Tuning a nanobody against an anti-sigma factor antagonist

A glutamate stands out at this site, offering a negative charge from a helix that lies beside a largely hydrophobic β-strand. It belongs to the target, an anti-sigma factor antagonist from Micromonosporaceae, and the sequence used may be a single domain of that protein. All structures and binding outcomes here are computed, and none is measured.

Target: MTDGRWEMSPDLESTAAELSLTVVRDGAEVRVAADGEVDMSTADSLRDCLDELLDQKPEKVVVDLAGVTFLDSSGIATLVRAYNRAINQGAGLNVVNCQANVRRVLELTGLLAVMTEGT

Starting nanobody: QVQLVESVGGLVQPGDSLRLSCAASGPGVNSYIMAWFRQVPGKEREFVSHIRGKNLIFYADSVEGRFTISRDSAKRTVYLQMNTLAPEDTAAYYCAATRRRSSGWYSPNGYDSWGQGTLVTVSS

Here is the predicted structure of the unmutated complex.
């Protein structure tokens, strides 16, 4: 077999679920884009990130779920916890750009309207 | 303390790309938070990007979507891929490192180790 190409090899990929988080701060608003899967193996990473951002007392946190291909009950619990924390400290938290499967999960749990209000 | 050495920068045209690297050495370097800052003469150092581990990344709003930070732990190197460069990106670019801290990371005062800097010039 032959592929004949000169390409940089990709970074080593884990065989377990992965989640990458990218944060952009724009004044009092912080945006975090999640890419990958949010499940029991990755939800703590998202929680820790959101906790750190909320420690900085932003006025608003926007969680961009465009790259999230899978969201289970661990991910839902993480988002709910961050939302409640944001509200308790006088901030807002919204989710945006949900893929169809994730959007349906948020609709069925009653969270979509709450977390997309004011978007 | 870790030691940081940036790659050579360059002179490029608007719209061009350039990749900077920062070689890090010292005990425990792979556990450090790594960042890029830049400085135009007469101004304060400005936050550009910050990476923890491999999967937690921060960008300044001004570079988001154009610049990409990444890390190769085996090579102890952090990269800054700069695409769609504009004259406003002209600056001395500095690699910085710190142990894990929750505050001050957007500020130069939040970092313990610095490279000597490398000049990137985007012609106008």
């Amino acid at each position: 077999m032959t592929d004949g190409r000169w390409e940089m090899s990709p970074d080593l990929e884990s065989t377990a679920a992965e989640l990458s988080l990218t944060v952009v701060r724009d004044g009092a608003e912080v945006r975090v884009a999640a890419d990958g899967e949010v499940d029991m193996s990755t939800a703590d990473s998202l929680r820790d990130c959101l906790d750190e951002l909320l420690d900085q007392k932003p006025e608003k946190v926007v969680v961009d779920l465009a790259g999230v291909t899978f969201l289970d009950s661990s991910g839902i619990a993480t988002l709910v916890r961050a939302y409640n924390r944001a509200i308790n400290q006088g901030a807002g938290l919204n989710v945006v750009n949900c893929q169809a499967n994730v959007r349906r999960v948020l609709e069925l749990t009653g969270l979509l309207a709450v977390m997309t209000e004011g978007t | 303390q870790v030691q940081l050495v940036e790659s050579v920068g360059g002179l490029v045209q608007p719209g061009d790309s350039l990749r900077l690297s920062c070689a890090a050495s010292g005990p425990g370097v792979n556990s450090y938070i790594m960042a890029w800052f830049r400085q135009v003469p007469g101004k304060e150092r400005e936050f550009v990007s910050h990476i923890r581990g491999k999967n937690l990344i921060f960008y300044a709003d001004s570079v988001e979507g154009r610049f990409t930070i990444s890390r190769d732990s085996a090579k102890r190197t952090v990269y800054l891929q700069m695409n769609t460069l504009a004259p406003e990106d002209t600056a001395a670019y500095y690699c910085a490192a710190t142990r894990r801290r929750s505050s001050g990371w957007y500020s130069p005062n939040g970092y313990d180790s610095w490279g000597q800097g490398t000049l990137v010039t985007v012609s106008s």

Residues are numbered sequentially along each chain, with no antibody numbering scheme. The glutamate is the target's Glu52, which in the starting model forms a salt bridge with the binder's Arg52. The binder's CDR2 lies along the target strand, where Asn55, Ile57 and Tyr59 make backbone hydrogen bonds to the target's Leu21 and Val23. Binder framework residues Asp61 and Glu64 touch the target's Asp26 and Val24, respectively. Each mutant is built on the best design so far, called the baseline, and compared with it.

Mutant 1. R52Y and I57Y alter CDR2, where Arg52 pairs with the target's Glu52, and Ile57 rests on Thr22 while bonding to the strand's backbone. The predicted verdict is strongly detrimental. No reliable pose emerges. Losing the charge pair is a plausible cause, but the effects of the two changes cannot be separated.

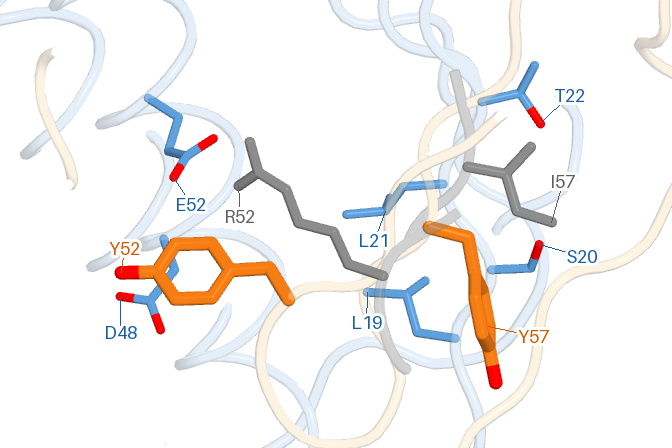
R52Y and I57Y near the target's Leu21, Thr22, Asp48 and Glu52, with old side chains gray, new ones orange and target residues blue. Dashes in these pictures mark polar contacts in a single prediction; the text counts only contacts that most of the models share.

Mutant 2. I33P in CDR1 and R101Y in CDR3 replace residues with no steady target contact, while I57F replaces the isoleucine on the target's Thr22. Modelled in complex, this mutant seems a far stronger binder, and it becomes the baseline. Phe57 keeps the backbone bonds but not the Thr22 contact, and Pro33 makes no steady contact. CDR3 now joins in: Tyr101 hydrogen-bonds to the target's Glu52, the backbone of Ser103 bonds to Gln56, and Trp105 rests on Arg25. This wider footprint may explain the gain, though no single change can take the credit.

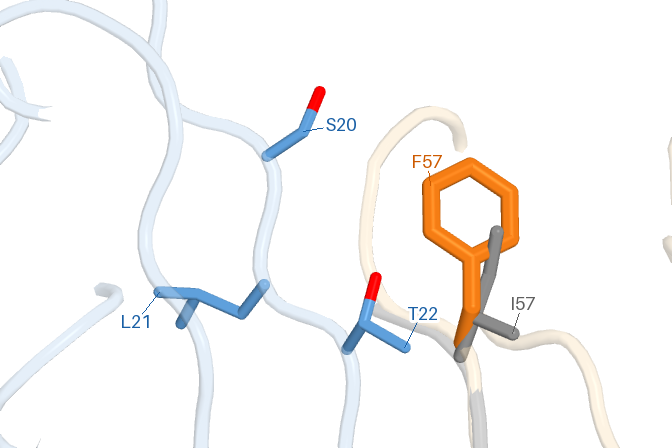
I57F beside the target's Ser20, Leu21 and Thr22.

Mutant 3. G53N adds a side chain at a CDR2 position that has no steady hold on the target. This mutant may well bind more tightly, according to the prediction, and is carried forward. Asn53 makes no lasting contact either. Elsewhere, the binder's Asp61 gains a salt bridge to the target's Arg31, and its Asn55 lets go of Ser20. The benefit may be indirect, perhaps through the shape of the loop.

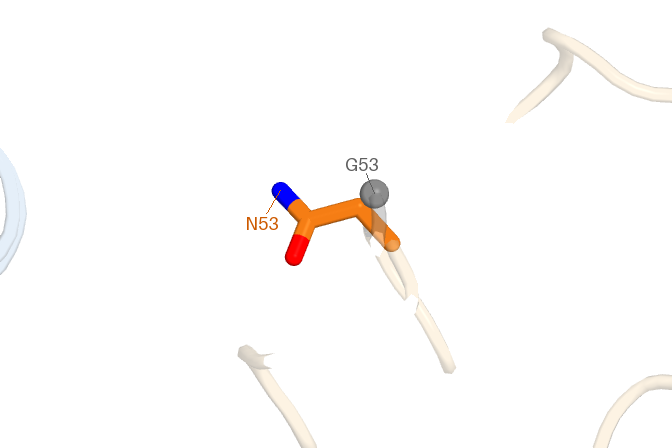
G53N, with no target residue near enough to draw.

Mutant 4. Y106L replaces a CDR3 tyrosine that lies against the target's Arg25. Predicted affinity falls sharply, so the tyrosine stays. Leu106 finds no steady partner, the Asp61 salt bridge goes, and the binder's Trp105 leaves Val23. New hydrogen bonds, from the binder's Asn55 to Ser20 and from Trp105 to Glu52, do not compensate. Leucine probably suits an arginine neighbour poorly, having neither an aromatic face nor a polar group.

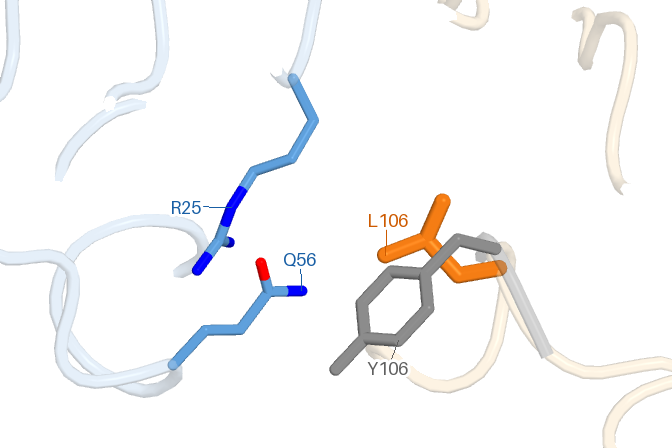
Y106L beside the target's Arg25 and Gln56.

Mutant 5. S103R and G110S alter CDR3 residues that have no steady target contact in the current baseline. The computed verdict is beneficial, and both changes are kept. Neither new residue holds the target steadily, so the contacts leave the gain, and each change's share of it, unexplained.

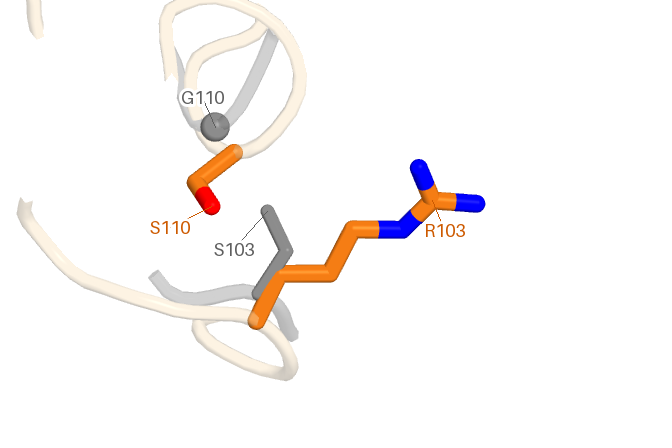
S103R and G110S, with no target residue within drawing range.

Mutant 6. F58A removes the CDR2 ring that sits on the target's Val23. In the model, the result is seemingly a much weaker binder, and it is dropped. The complex has no dependable pose. A methyl group is probably too small to cover this hydrophobic patch between strand and helix.

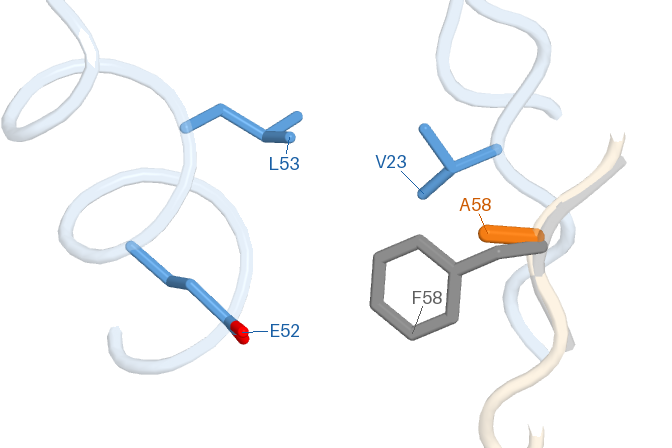
F58A near the target's Val23, Glu52 and Leu53.

Mutant 7. R52V replaces only the binder arginine that pairs with the target's Glu52. The prediction is that it may well bind far less tightly than the baseline. Val52 has no steady contact, and the binder also loses Tyr101's hydrogen bond to Glu52 and Trp105's contact with Val23. The arginine's reach and charge appear to steady the neighbouring contacts too, which could also account for mutant 1.

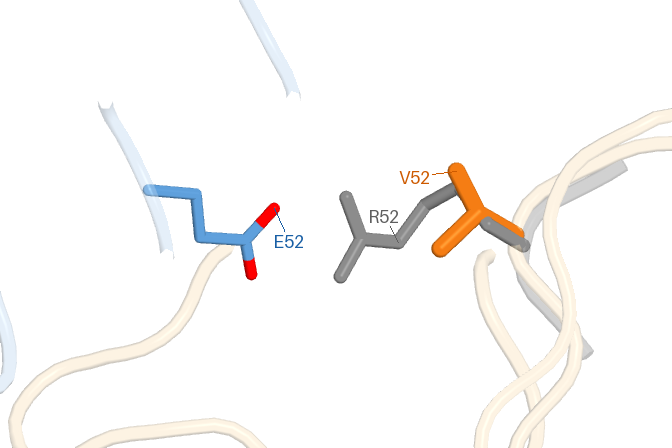
R52V opposite the target's Glu52.

Mutant 8. N55W puts a large ring in CDR2 where asparagine touches the target's Leu19 and pairs with the backbone of Leu21. Expected affinity decreases steeply, and the baseline stands. The model cannot place the binder with confidence. Tryptophan may be too bulky to let the backbones meet here.

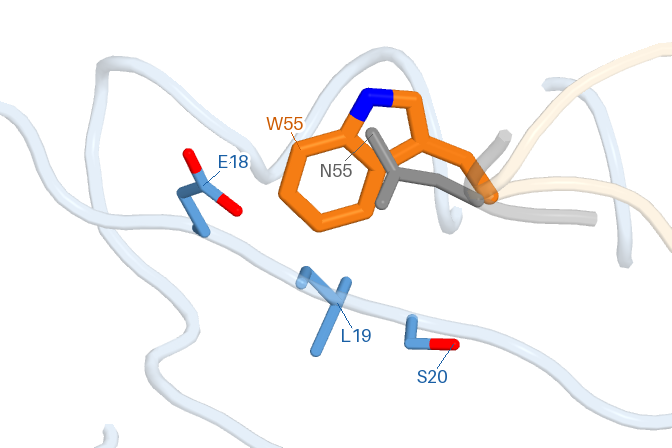
N55W laid onto the baseline's pose, near the target's Glu18, Leu19 and Ser20.

Mutant 9. F58I and Y106N remove two rings: Phe58 covers the target's Val23, while Tyr106 lies on Arg25 and Gln56 and hydrogen-bonds to the latter. The pair is predicted to be highly detrimental and is set aside. The pose shifts, with Ile58 on the target's Leu21 and Asn106 only grazing Gln56. The binder's Asn55, Asp61 and Trp105 lose their contacts with Leu19, Asp26 and Arg25, respectively. The rings may help fix the binder's position, but either change could be responsible.

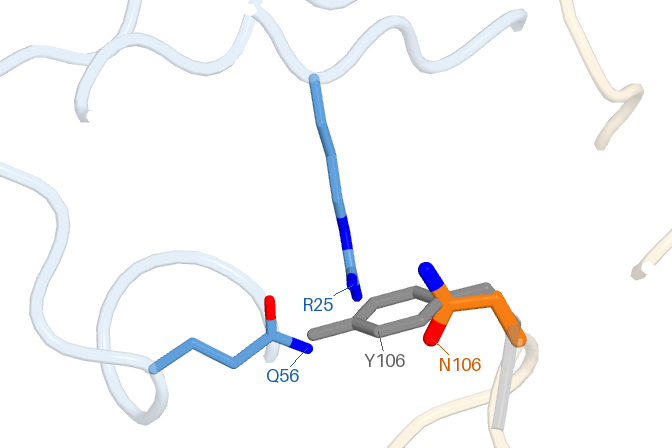
Y106N near the target's Arg25 and Gln56, with the baseline binder laid onto the new pose.

Mutant 10. Y59R replaces the CDR2 tyrosine that lies over the target's Thr22 and pairs with the backbone of Val23. The modelled mutant looks a far weaker binder and is not kept. No trustworthy pose is found. Arginine could make the same backbone bonds, so the likelier problem is the exchange of a flat ring for a flexible, charged chain.

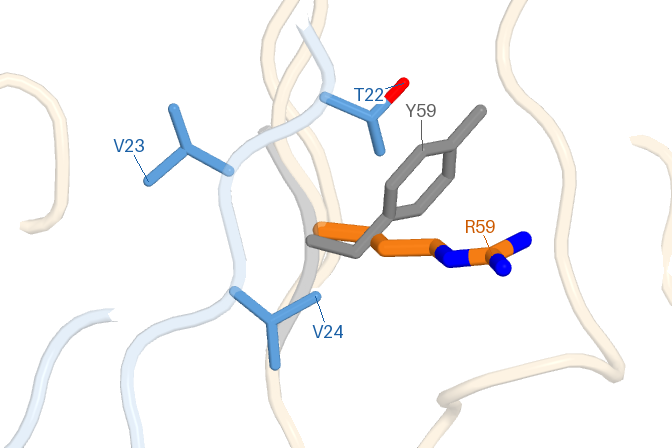
Y59R laid onto the baseline's pose, beside the target's Thr22, Val23 and Val24.

Mutant 11. N55G strips away the side chain that touches the target's Leu19. By prediction, this mutant may well bind much less tightly, so asparagine remains. Gly55 keeps the backbone bond to Leu21 but loses Leu19, and a new salt bridge from the binder's Arg103 to the target's Asp55 does not rescue it. Together with mutant 8, this suggests a need for a modest side chain, with glycine giving too little contact or too much flexibility.

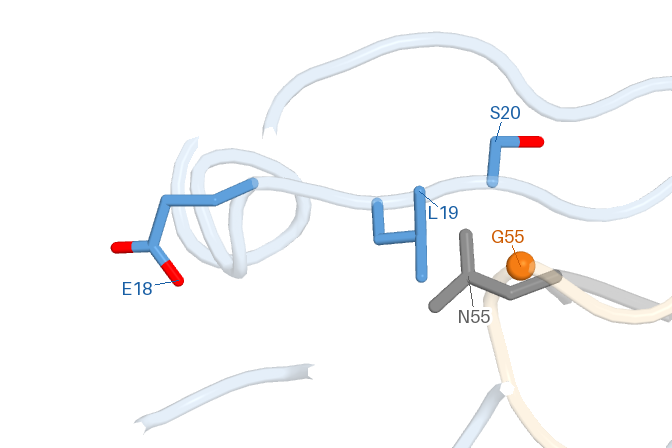
N55G beside the target's Glu18, Leu19 and Ser20.

Mutant 12. L56E and F57M alter the middle of the paired segment, where Leu56 rests on the target's Leu21 and Phe57 bonds to the backbone of Leu21 and Val23. Computed affinity drops a long way, and neither change is kept. There is no convincing pose. Pressing a carboxylate against a leucine is probably costly, though the methionine may contribute.

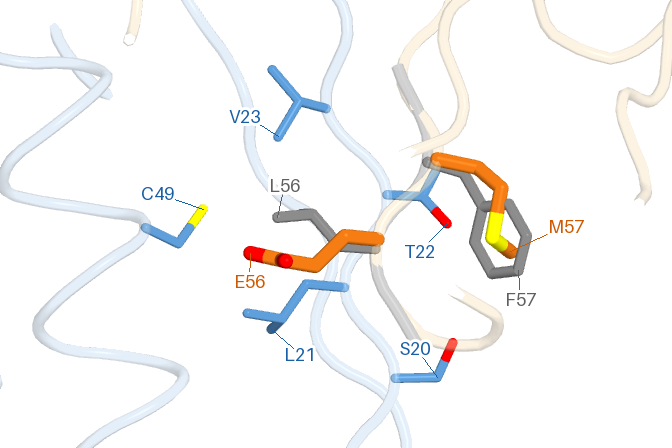
L56E and F57M laid onto the baseline's pose, near the target's Leu21, Thr22, Val23 and Cys49.

Mutant 13. K54I replaces a CDR2 lysine that only brushes the target's Glu18. The predicted effect is severely detrimental, and lysine stays. Ile54 has no steady contact, and the binder's Trp105 loses Val23, although the backbone of Arg103 gains a bond to Gln56. So faint a contact hardly explains so large a loss; long-range attraction or loop shape may matter.

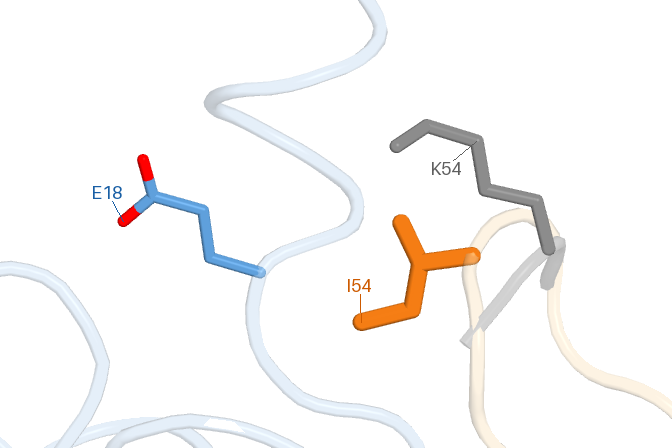
K54I near the target's Glu18.

Mutant 14. Y59F removes just the hydroxyl from the ring over the target's Thr22. In the modelled complex it seems about as good a binder, so the baseline is unchanged. Phe59 keeps both the Thr22 contact and the backbone pairing with Val23, while the binder's Arg103 gains contact and a salt bridge with the target's Asp55. Set against mutant 10, this suggests that the ring matters and the hydroxyl is dispensable.

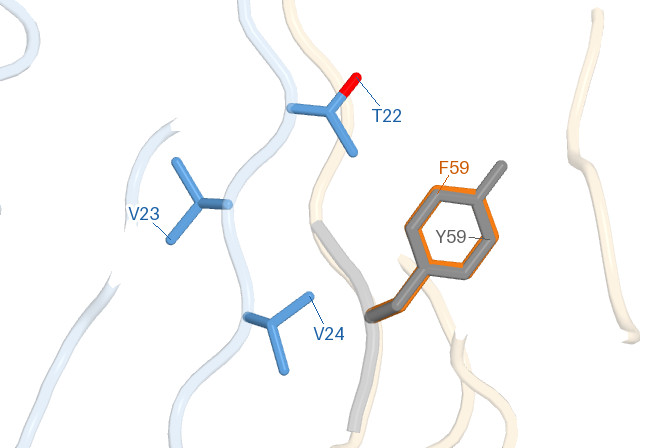
Y59F beside the target's Thr22, Val23 and Val24.

Mutant 15. Y106D puts an acid in place of the tyrosine that contacts the target's Arg25 and Gln56. The prediction is that it may well bind about as tightly as the baseline, which is retained. Asp106 gives up Gln56 and forms a salt bridge with Arg25. Charge pairing apparently substitutes for the ring, an option that leucine and asparagine lack.

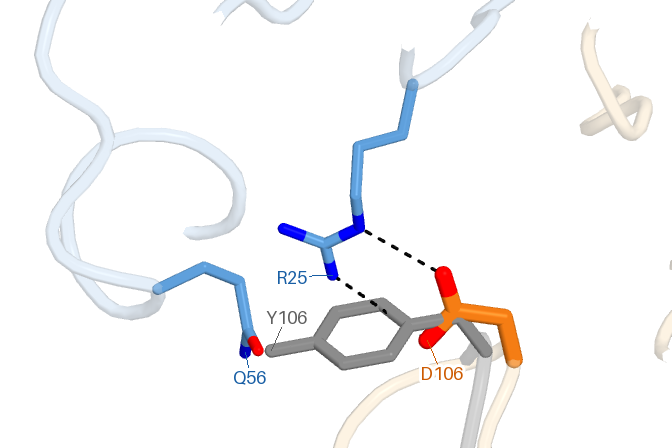
Y106D beside the target's Arg25 and Gln56.

The best design overall is mutant 5, carrying I33P, G53N, I57F, R101Y, S103R and G110S. It is predicted to bind far better than the starting nanobody, and its interface is modelled with confidence.

Final nanobody: QVQLVESVGGLVQPGDSLRLSCAASGPGVNSYPMAWFRQVPGKEREFVSHIRNKNLFFYADSVEGRFTISRDSAKRTVYLQMNTLAPEDTAAYYCAATRRYSRGWYSPNSYDSWGQGTLVTVSS

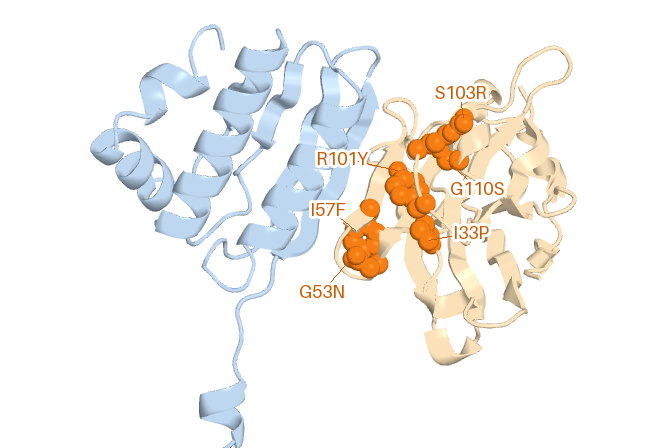
The whole final complex, with the target pale blue, the binder pale orange and the side chains that differ from the start as orange spheres.

For this target, the predictions favor a binder whose CDR2 pairs backbone to backbone with the target's Leu21 and Val23, through binder positions 55, 57 and 59. Along that segment they favor a modest side chain such as Asn55, hydrophobic Leu56 against the target's Leu21, the Phe58 ring on Val23, and tyrosine or phenylalanine at 59 over Thr22. The preceding Lys54 is worth keeping, for reasons that remain unclear.

On the helix side, the models favor the binder's Arg52 paired with the target's Glu52. In the best design, Tyr101 bonds to the same glutamate and Trp105 spans strand and helix, though neither was tested alone. Binder position 106 does best with a partner for the target's Arg25, either tyrosine or aspartate. The predictions argue against losing the charge at binder position 52, isoleucine at 54, glycine or tryptophan at 55, shrinking 58, arginine at 59, leucine at 106 and, less certainly, an acid at 56.